Nanobody edits against a bacterial DUF2442 domain

The site on this bacterial DUF2442 domain-containing protein posed a mixed chemical problem. A strand offered backbone hydrogen bonds, the strand and a nearby helix carried greasy side chains, and charged and polar groups lay around them. A binder had to cover the nonpolar surface without leaving polar groups stranded.

Target sequence: MLQITRVDIVDGQTLDIELSNGHLILFDTRHLPKTNHSYDVLRDLEVLPRPGTDGQNIFWRDGPRIALEEILQWLSIQQ

Starting nanobody: QVQLQESGGGLVQAGGSLRLSCAASGSTLGTKSVGWYRQAPGKEREFVAGIFGERKTIYADSVKGRFTISRDNAKNTVYLQMNSLKPEDTAVYYCAVLGPIVLVIKDKVLSENNYWGQGTQVTVSS

Co-folded model of the target and the binder:
Amino acid sequence: MLQITRVDIVDGQTLDIELSNGHLILFDTRHLPKTNHSYDVLRDLEVLPRPGTDGQNIFWRDGPRIALEEILQWLSIQQ
Amino acid sequence: QVQLQESGGGLVQAGGSLRLSCAASGSTLGTKSVGWYRQAPGKEREFVAGIFGERKTIYADSVKGRFTISRDNAKNTVYLQMNSLKPEDTAVYYCAVLGPIVLVIKDKVLSENNYWGQGTQVTVSS
């Protein structure tokens, strides 16, 4: 079962997401707020650089959650 | 909307060097992800090098140690320094501003919704 094994912020704005199969997803967080205003808090530089994961989600303290399933959907739609 | 113009291509002897430039206009590149790709006649376009944010770089295995990607935001330009060129490097080289989500499988970089430049020819003679 595919899981998130690591999540970091690169250069203050891009999620660097490592998956259990060794693949990486680089996700530019500046695109998050455009379609879902619940992500607007991530423009706060005290919030954005501290993501966490439980293997199935990326989350921020007092902030949004993004499921791995959602990220994979975004990759599929982007193609 | 961003417009990209590659330059710096040309004819060069094997073992030589070229520096390609990808100059942006109409919009600031900033920390947007930019990739260099190449396409030889009869082959599919392939990833060469990418810069993601300010300094994260990824290179195709075939160019590691020979090519260096960099950015100069004051000039709104991304560069590809190509050293120790081989005839196999002969191709049209394209730069692109990459879409917001990029999948990396080993040293391959997959992205959609890219904005492409026009391309610049690099020919390496033996």
């Amino acid at each position: 079962m595919l899981q998130i094994t690591r999540v970091d912020i690169v250069d203050g704005q891009t999620l660097d997401i490592e998956l259990s199969n060794g693949h990486l997803i680089l996700f530019d967080t500046r695109h998050l707020p455009k379609t879902n205003h619940s992500y607007d808090v991530l423009r706060d530089l005290e919030v954005l650089p501290r993501p966490g994961t439980d293997g199935q989600n990326i989350f921020w303290r007092d902030g949004p959650r993004i499921a791995l399933e959602e990220i994979l959907q975004w990759l599929s739609i982007q193609q | 909307q961003v417009q990209l113009q590659e330059s710096g291509g040309g004819l060069v002897q094997a073992g030589g060097s070229l520096r390609l430039s990808c100059a942006a206009s109409g919009s600031t590149l900033g920390t947007k992800s930019v990739g260099w790709y190449r396409q030889a006649p009869g082959k599919e376009r392939e990833f060469v090098a990418g810069i993601f944010g300010e300094r994260k770089t990824i290179y195709a295995d075939s160019v590691k140690g020979r090519f260096t990607i960099s950015r100069d935001n004051a000039k709104n330009t991304v560069y590809l320094q190509m050293n120790s060129l081989k005839p196999e490097d002969t191709a049209v080289y394209y730069c692109a501003v990459l879409g917001p989500i990029v999948l990396v499988i080993k040293d391959k970089v997959l992205s959609e919704n890219n904005y492409w430049g026009q391309g610049t020819q690099v020919t390496v003679s033996s």

Every effect reported here rests on a computed score for a predicted structure, and neither structures nor outcomes were measured. Numbering runs sequentially along each chain rather than following an antibody scheme. All edits were to the nanobody, whose CDR3 initially paired with the target's strand from Leu24 to Asp28.

Round 1 made the edit R55S in CDR2, where the arginine only grazed the target's Asp11. The prediction was essentially unchanged, and the starting design remained the current lead. Serine grazed Asp11 too, suggesting that the positive charge had contributed little.

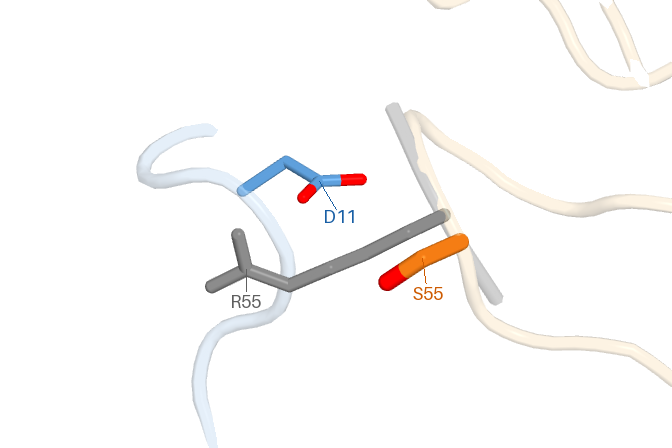
R55S near the target's Asp11, with the old side chain gray, the new one orange and target residues blue. These views use one predicted model apiece and draw its polar contacts as dashes; the text goes by what most predictions agree on, which may be fewer bonds.

Round 2 tried K32N in CDR1, at a lysine in faint contact with the target's Arg30. The design scored about level and was not kept. Asparagine's contact was equally faint, so removing a positive charge here brought no evident benefit.

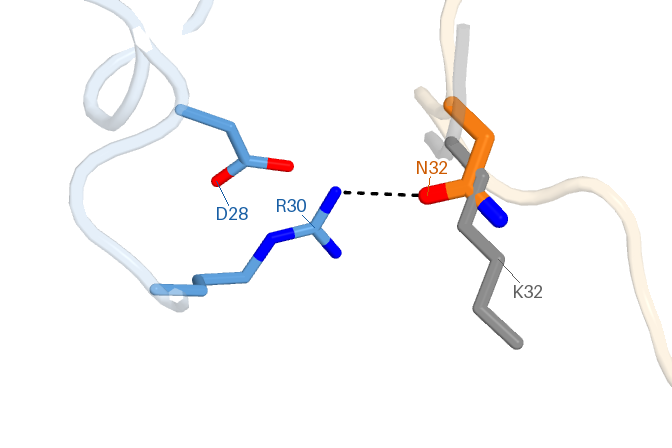
K32N with the target's Asp28 and Arg30.

In round 3, T31D replaced a CDR1 threonine that hydrogen bonded to the target's Gln13 and Arg30. The modelled interaction held steady, and the current lead stayed. Aspartate formed a salt bridge with Arg30 in place of those bonds, apparently an even trade.

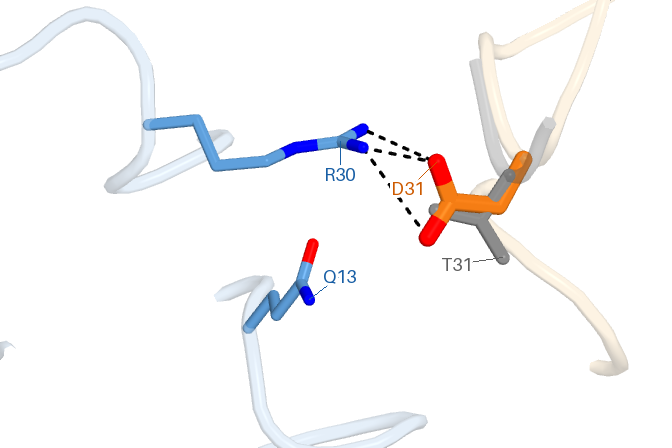
T31D with the target's Gln13 and Arg30.

Round 4 tested K56R in CDR2. The lysine lay against the target's Val10 and Leu26 and formed a salt bridge with Asp16. The edit was computed to be neutral and was left out. Arginine preserved those contacts, although it also approached the like charge of the target's Arg6. Either long, basic side chain seemed able to do the job.

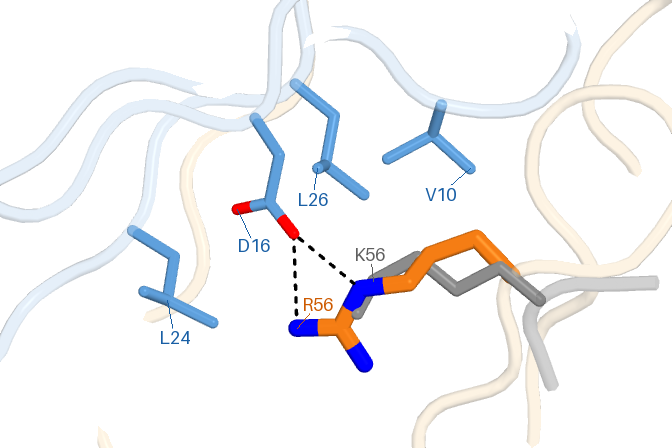
K56R with the target's Val10, Asp16, Leu24 and Leu26.

Round 5 brought E112G to CDR3, where the glutamate rested against the target's Gln78 and Gln79. The modelled interface improved, making this the current lead. Glycine hardly reached either glutamine, so added contact was not the explanation. Removing the side chain may have relieved crowding or let the loop bend more comfortably.

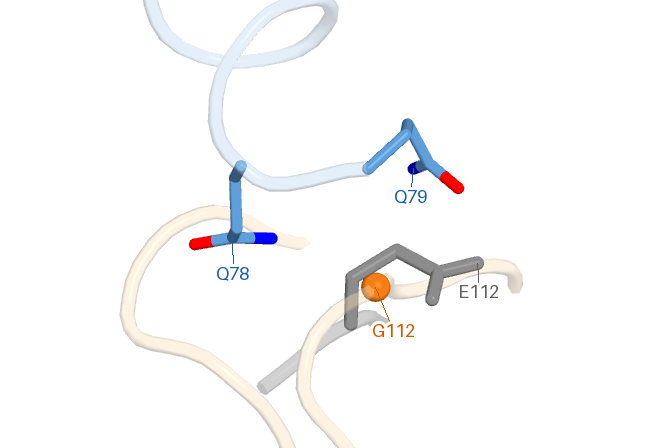
E112G with the target's Gln78 and Gln79.

Round 6 repeated R55S on that background, in which the nanobody's Arg55 had a backbone hydrogen bond to the target's Asp11. Again the prediction barely moved, and the edit was not adopted. Serine retained the bond and added one through its hydroxyl, which may have been worth little in competition with water.

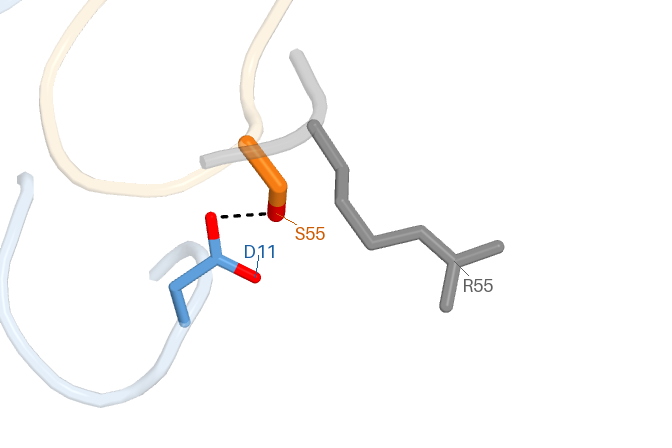
R55S beside the target's Asp11.

Round 7 tried V34M at a CDR1 position with no consistent target contact. It tied with the current lead and was set aside. Methionine did not engage the target either, and a hydrogen bond from the nanobody's Asn113 to the target's Gln78 backbone disappeared without apparent cost.

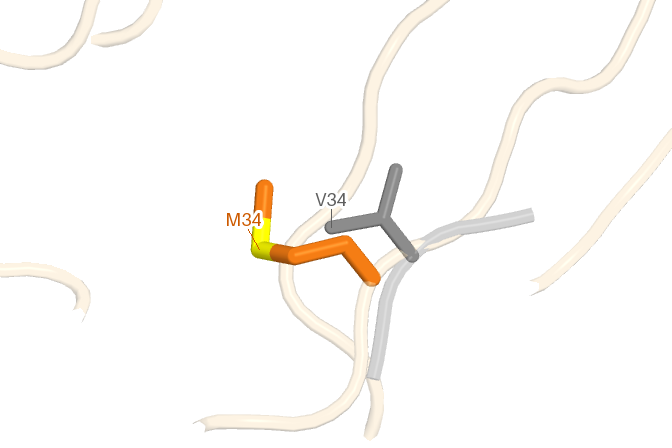
V34M, with no target residue close enough to be drawn.

Round 8 combined T31D, K32N, E54R and R55S. Beforehand, the nanobody's Thr31 bonded to the target's Gln13 and Arg30, and its Lys32 brushed Arg30. Its Glu54 and Arg55 both made backbone hydrogen bonds to the target's Asp11, with Glu54 also pressing against it. The combination came out ahead in the prediction, and all four edits entered the current lead.

The nanobody's Asp31 now only skimmed its former partners, while Asn32 hydrogen bonded to the target's Arg30. Arg54 kept the old contacts with the target's Asp11, and Ser55 added its hydroxyl bond. Replacing an acid beside Asp11 with a base was a plausible source of the gain, but E54R was never tested alone, and the other edits could have mattered in combination.

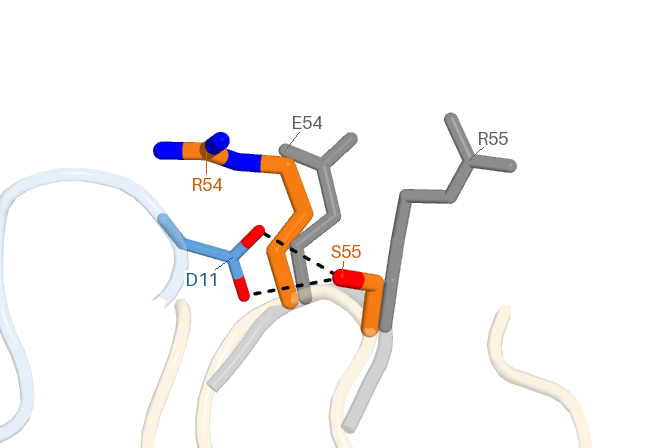
E54R and R55S beside the target's Asp11.

In round 9, G112S restored a side chain where glycine scarcely met the target's Gln78 and Gln79. The modelled interaction got weaker, so glycine stayed. Serine packed against Gln78 and hydrogen bonded to both its backbone and side chain, yet these contacts did not pay off. With glutamate also behind glycine, the position probably benefited from glycine's small size or backbone freedom.

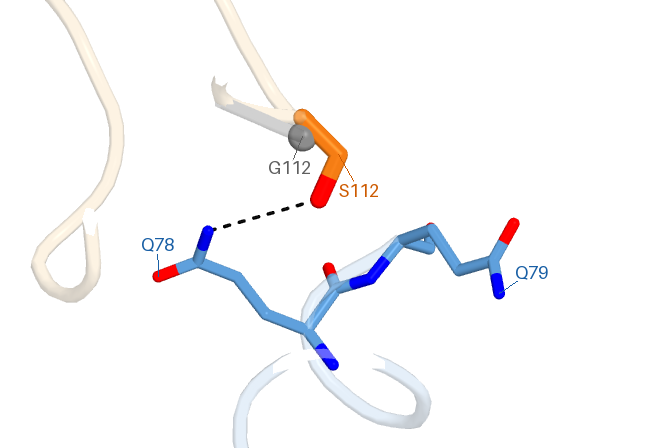
G112S with the target's Gln78 and Gln79.

Round 10 made S55E, replacing the serine whose backbone and hydroxyl both bonded to the target's Asp11. This was computed to be unfavorable and was dropped. Only the backbone bond survived, and the new carboxylate sat near that of Asp11. Since arginine and serine had been interchangeable, repulsion was a likelier cause than the missing hydroxyl.

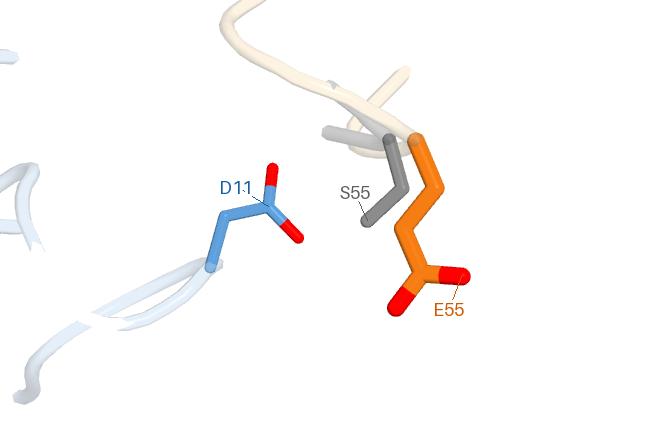
S55E beside the target's Asp11.

Round 11 introduced G53D at a CDR2 glycine in marginal contact with the target's Asp11. The design fell behind in the prediction and was discarded. Aspartate packed against the target's Asp11, Gln13 and Thr14 and hydrogen bonded to the latter two. Its charge near Asp11, or the loss of glycine's flexibility, may have outweighed those contacts.

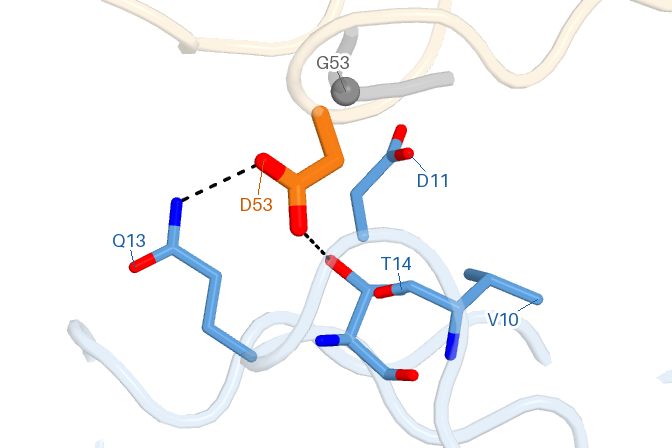
G53D with the target's Val10, Asp11, Gln13 and Thr14.

Round 12 tested I101R in CDR3. The isoleucine nestled against the target's Phe27, Trp74 and Leu75, and its backbone bonded to Gln78. The modelled interface deteriorated sharply, and isoleucine was retained. The variant could not be placed on the target with confidence, so no new contacts could be assigned. Burying a charge among aromatic and aliphatic groups would probably have been very costly.

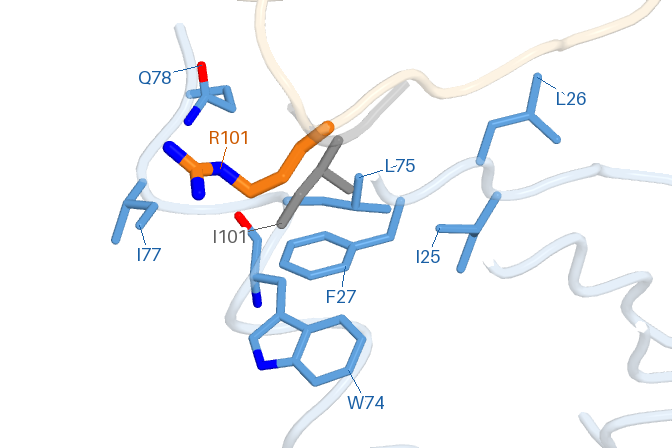
I101R with target residues including Phe27, Trp74, Leu75 and Gln78.

Round 13 tried G53T at the glycine that lightly touched the target's Asp11. It was inferior by the score and was not kept. Threonine hydrogen bonded to Asp11 and packed against it and Thr14, while the nanobody's Asn32 lost its bond to the target's Arg30. A neutral residue had now cost something too, which pointed to limited room or a glycine-dependent turn rather than charge alone.

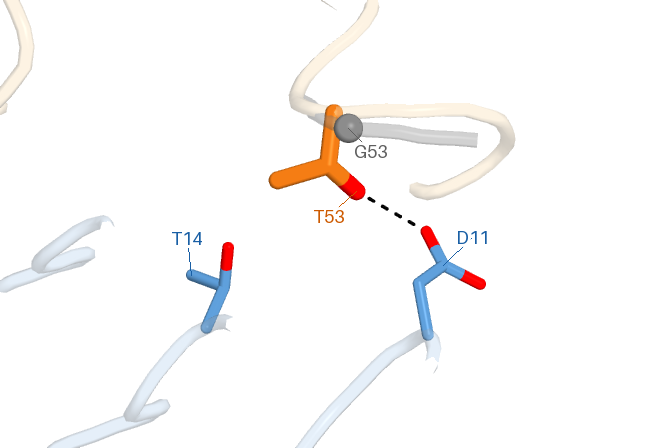
G53T with the target's Asp11 and Thr14.

Round 14 bundled D31M, R54K, I101V and L103M. The nanobody's Asp31 had skimmed the target's Gln13 and Arg30, and Arg54 had engaged Asp11. In CDR3, Ile101 had contacted the target's Phe27, Trp74, Leu75 and Gln78, and Leu103 had leaned on Leu75. The modelled interaction weakened, and none of the edits was carried forward.

The nanobody's Met31 and Lys54 reproduced the old contacts. Its Met103 additionally reached the target's Ile25, and its Val102 gained packing on Leu26, but the shorter Val101 no longer reached Leu75. A less well filled hydrophobic patch could explain the loss, though no edit was isolated.

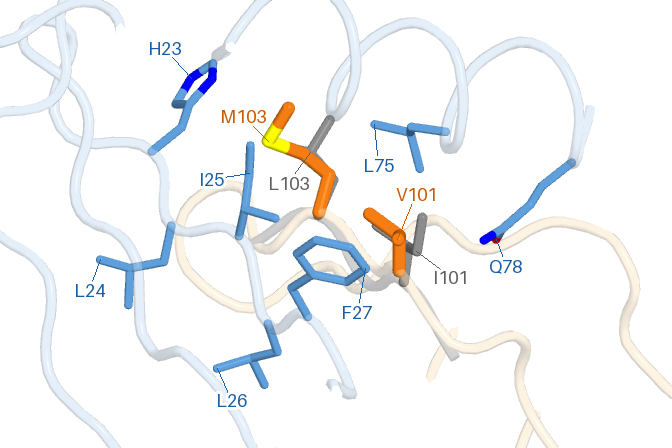
I101V and L103M with target residues including Ile25, Phe27 and Leu75.

Round 15 made G30S at a CDR1 glycine with no lasting target contact. The design was superior by the score and became the current lead. The serine's backbone hydrogen bonded to the target's Arg30, suggesting that the edit helped by settling the loop in a useful shape.

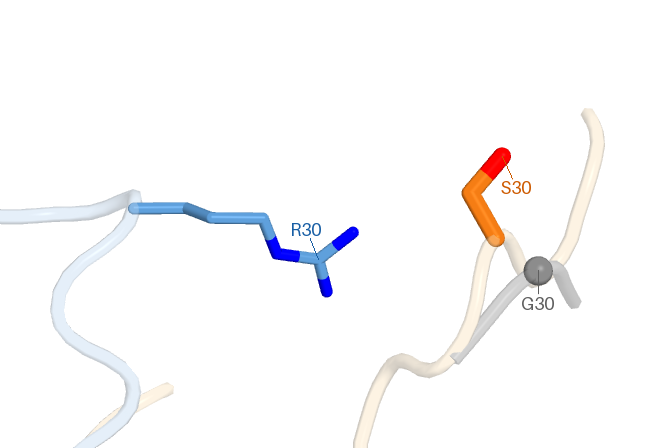
G30S beside the target's Arg30.

Round 16 combined G53L, S55N, V102Y and S111P. In CDR2, Gly53 had brushed the target's Gln13 and Thr14, and Ser55 had bonded to Asp11. In CDR3, Val102 had paired backbone to backbone with the target's Leu26, and Ser111 had grazed Gln78. The set was computed to be strongly unfavorable and was rejected.

The nanobody's Tyr102 kept the pairing and packed on the target's Leu26, but Leu53 made only glancing contacts, and Asn55 and Pro111 made no stable ones. Its Ser30 and Asn32 also let go of the target's Arg30, and its Phe52 left Leu26. Disruption across CDR1 and CDR2 fitted the earlier preference for glycine at 53, although the blame could not be assigned to one edit.

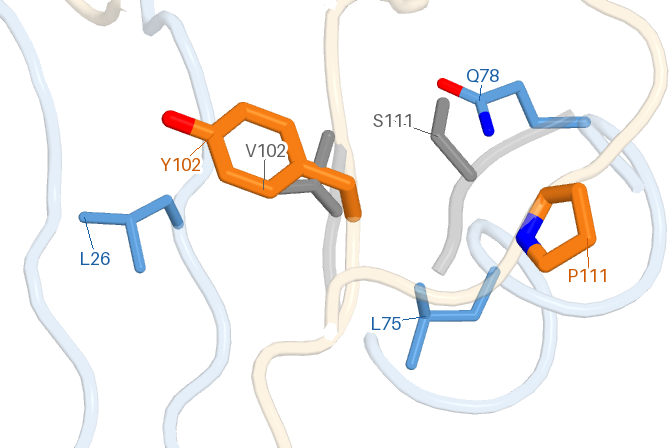
V102Y and S111P with the target's Leu26, Leu75 and Gln78.

Round 17 tested L103A, shortening the CDR3 leucine that lay on the target's Leu75. The modelled interface deteriorated, so leucine stayed. Alanine still met Leu75, but the nanobody's Val104 lost its packing on the target's Leu26. The larger side chain probably covered more nonpolar surface and helped seat its neighbor.

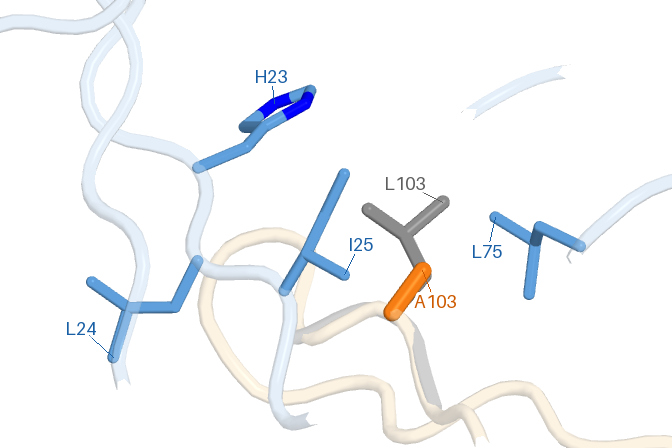
L103A with the target's His23, Leu24, Ile25 and Leu75.

In round 18, S33P replaced a CDR1 serine that had no persistent contact with the target. The modelled interaction got much stronger, and this became the current lead. Proline itself only brushed the target's Asp28, but the nanobody's Lys56 gained packing on the target's Val10, as did its Ile58 on Leu26. The ring may have stiffened the backbone in a shape that seated CDR2 better.

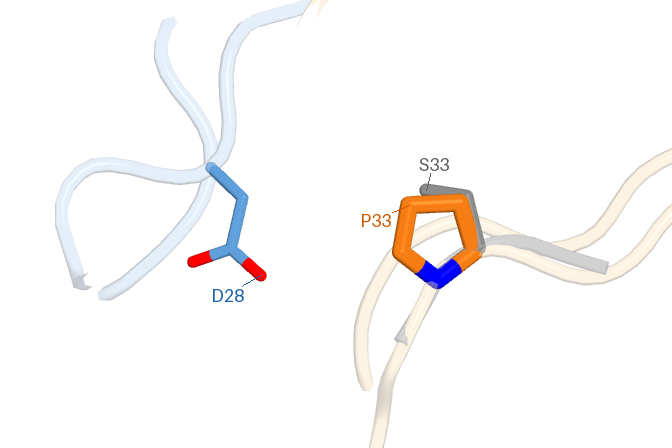
S33P near the target's Asp28.

Round 19 tried V104W in CDR3, where valine paired with the backbone of the target's Leu24 and packed against Leu24 and Leu26. It came out far behind in the prediction and was not adopted. Tryptophan held on to Leu24 but lost Leu26. The nanobody's Ile101 lost packing on the target's Ile25 and Gln78, and its Val102 lost packing on Leu26, although its Ser111 gained a backbone bond to Gln78. The bulky ring probably pushed the paired strand out of its close fit.

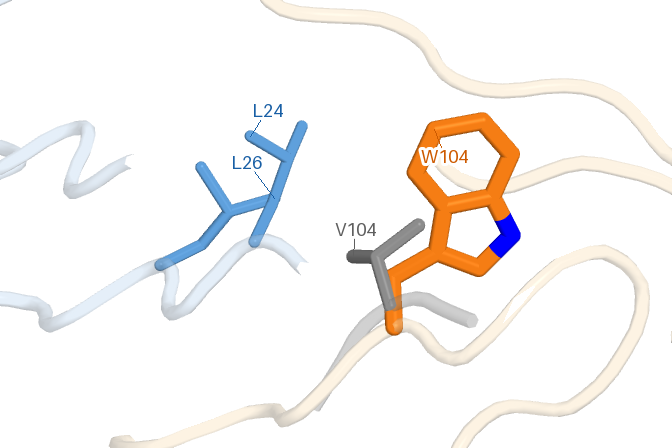
V104W with the target's Leu24 and Leu26.

The best design overall was the one from round 18, carrying G30S, T31D, K32N, S33P, E54R, R55S and E112G. It was far superior to the start by the score, and its interface was predicted with confidence. In that model, the nanobody's Arg54 also formed a salt bridge with the target's Asp11.

Final nanobody: QVQLQESGGGLVQAGGSLRLSCAASGSTLSDNPVGWYRQAPGKEREFVAGIFGRSKTIYADSVKGRFTISRDNAKNTVYLQMNSLKPEDTAVYYCAVLGPIVLVIKDKVLSGNNYWGQGTQVTVSS

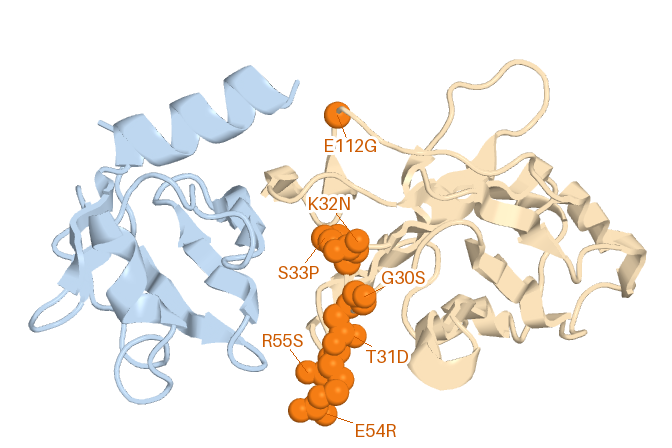
The whole final complex, with the target pale blue, the nanobody pale orange and side chains that differ from the start as orange spheres.

For this target, the predictions favored a CDR3 strand whose Pro100, Val102 and Val104 paired with the backbones of the target's Asp28, Leu26 and Leu24. That strand needed well-fitted aliphatic side chains: isoleucine at 101 against the target's Phe27, Trp74 and Leu75, leucine at 103 against Leu75, and compact valine at 104. In CDR2, the best model covered the target's Leu26 with Phe52 and Ile58, placed a long base at 56 for the target's Asp16, and faced its Asp11 with Arg54 and Ser55.

Around that core, the predictions favored residues that probably shaped the nanobody's loops: serine at 30, proline at 33, and glycine at 53 and 112. They disfavored acids beside the target's Asp11, a charge at nanobody position 101, trimming at 103 and bulk at 104. Extra hydrogen bonds alone were a poor guide, since the variants that gained them by replacing the glycines at 53 and 112 were all predicted to be weaker.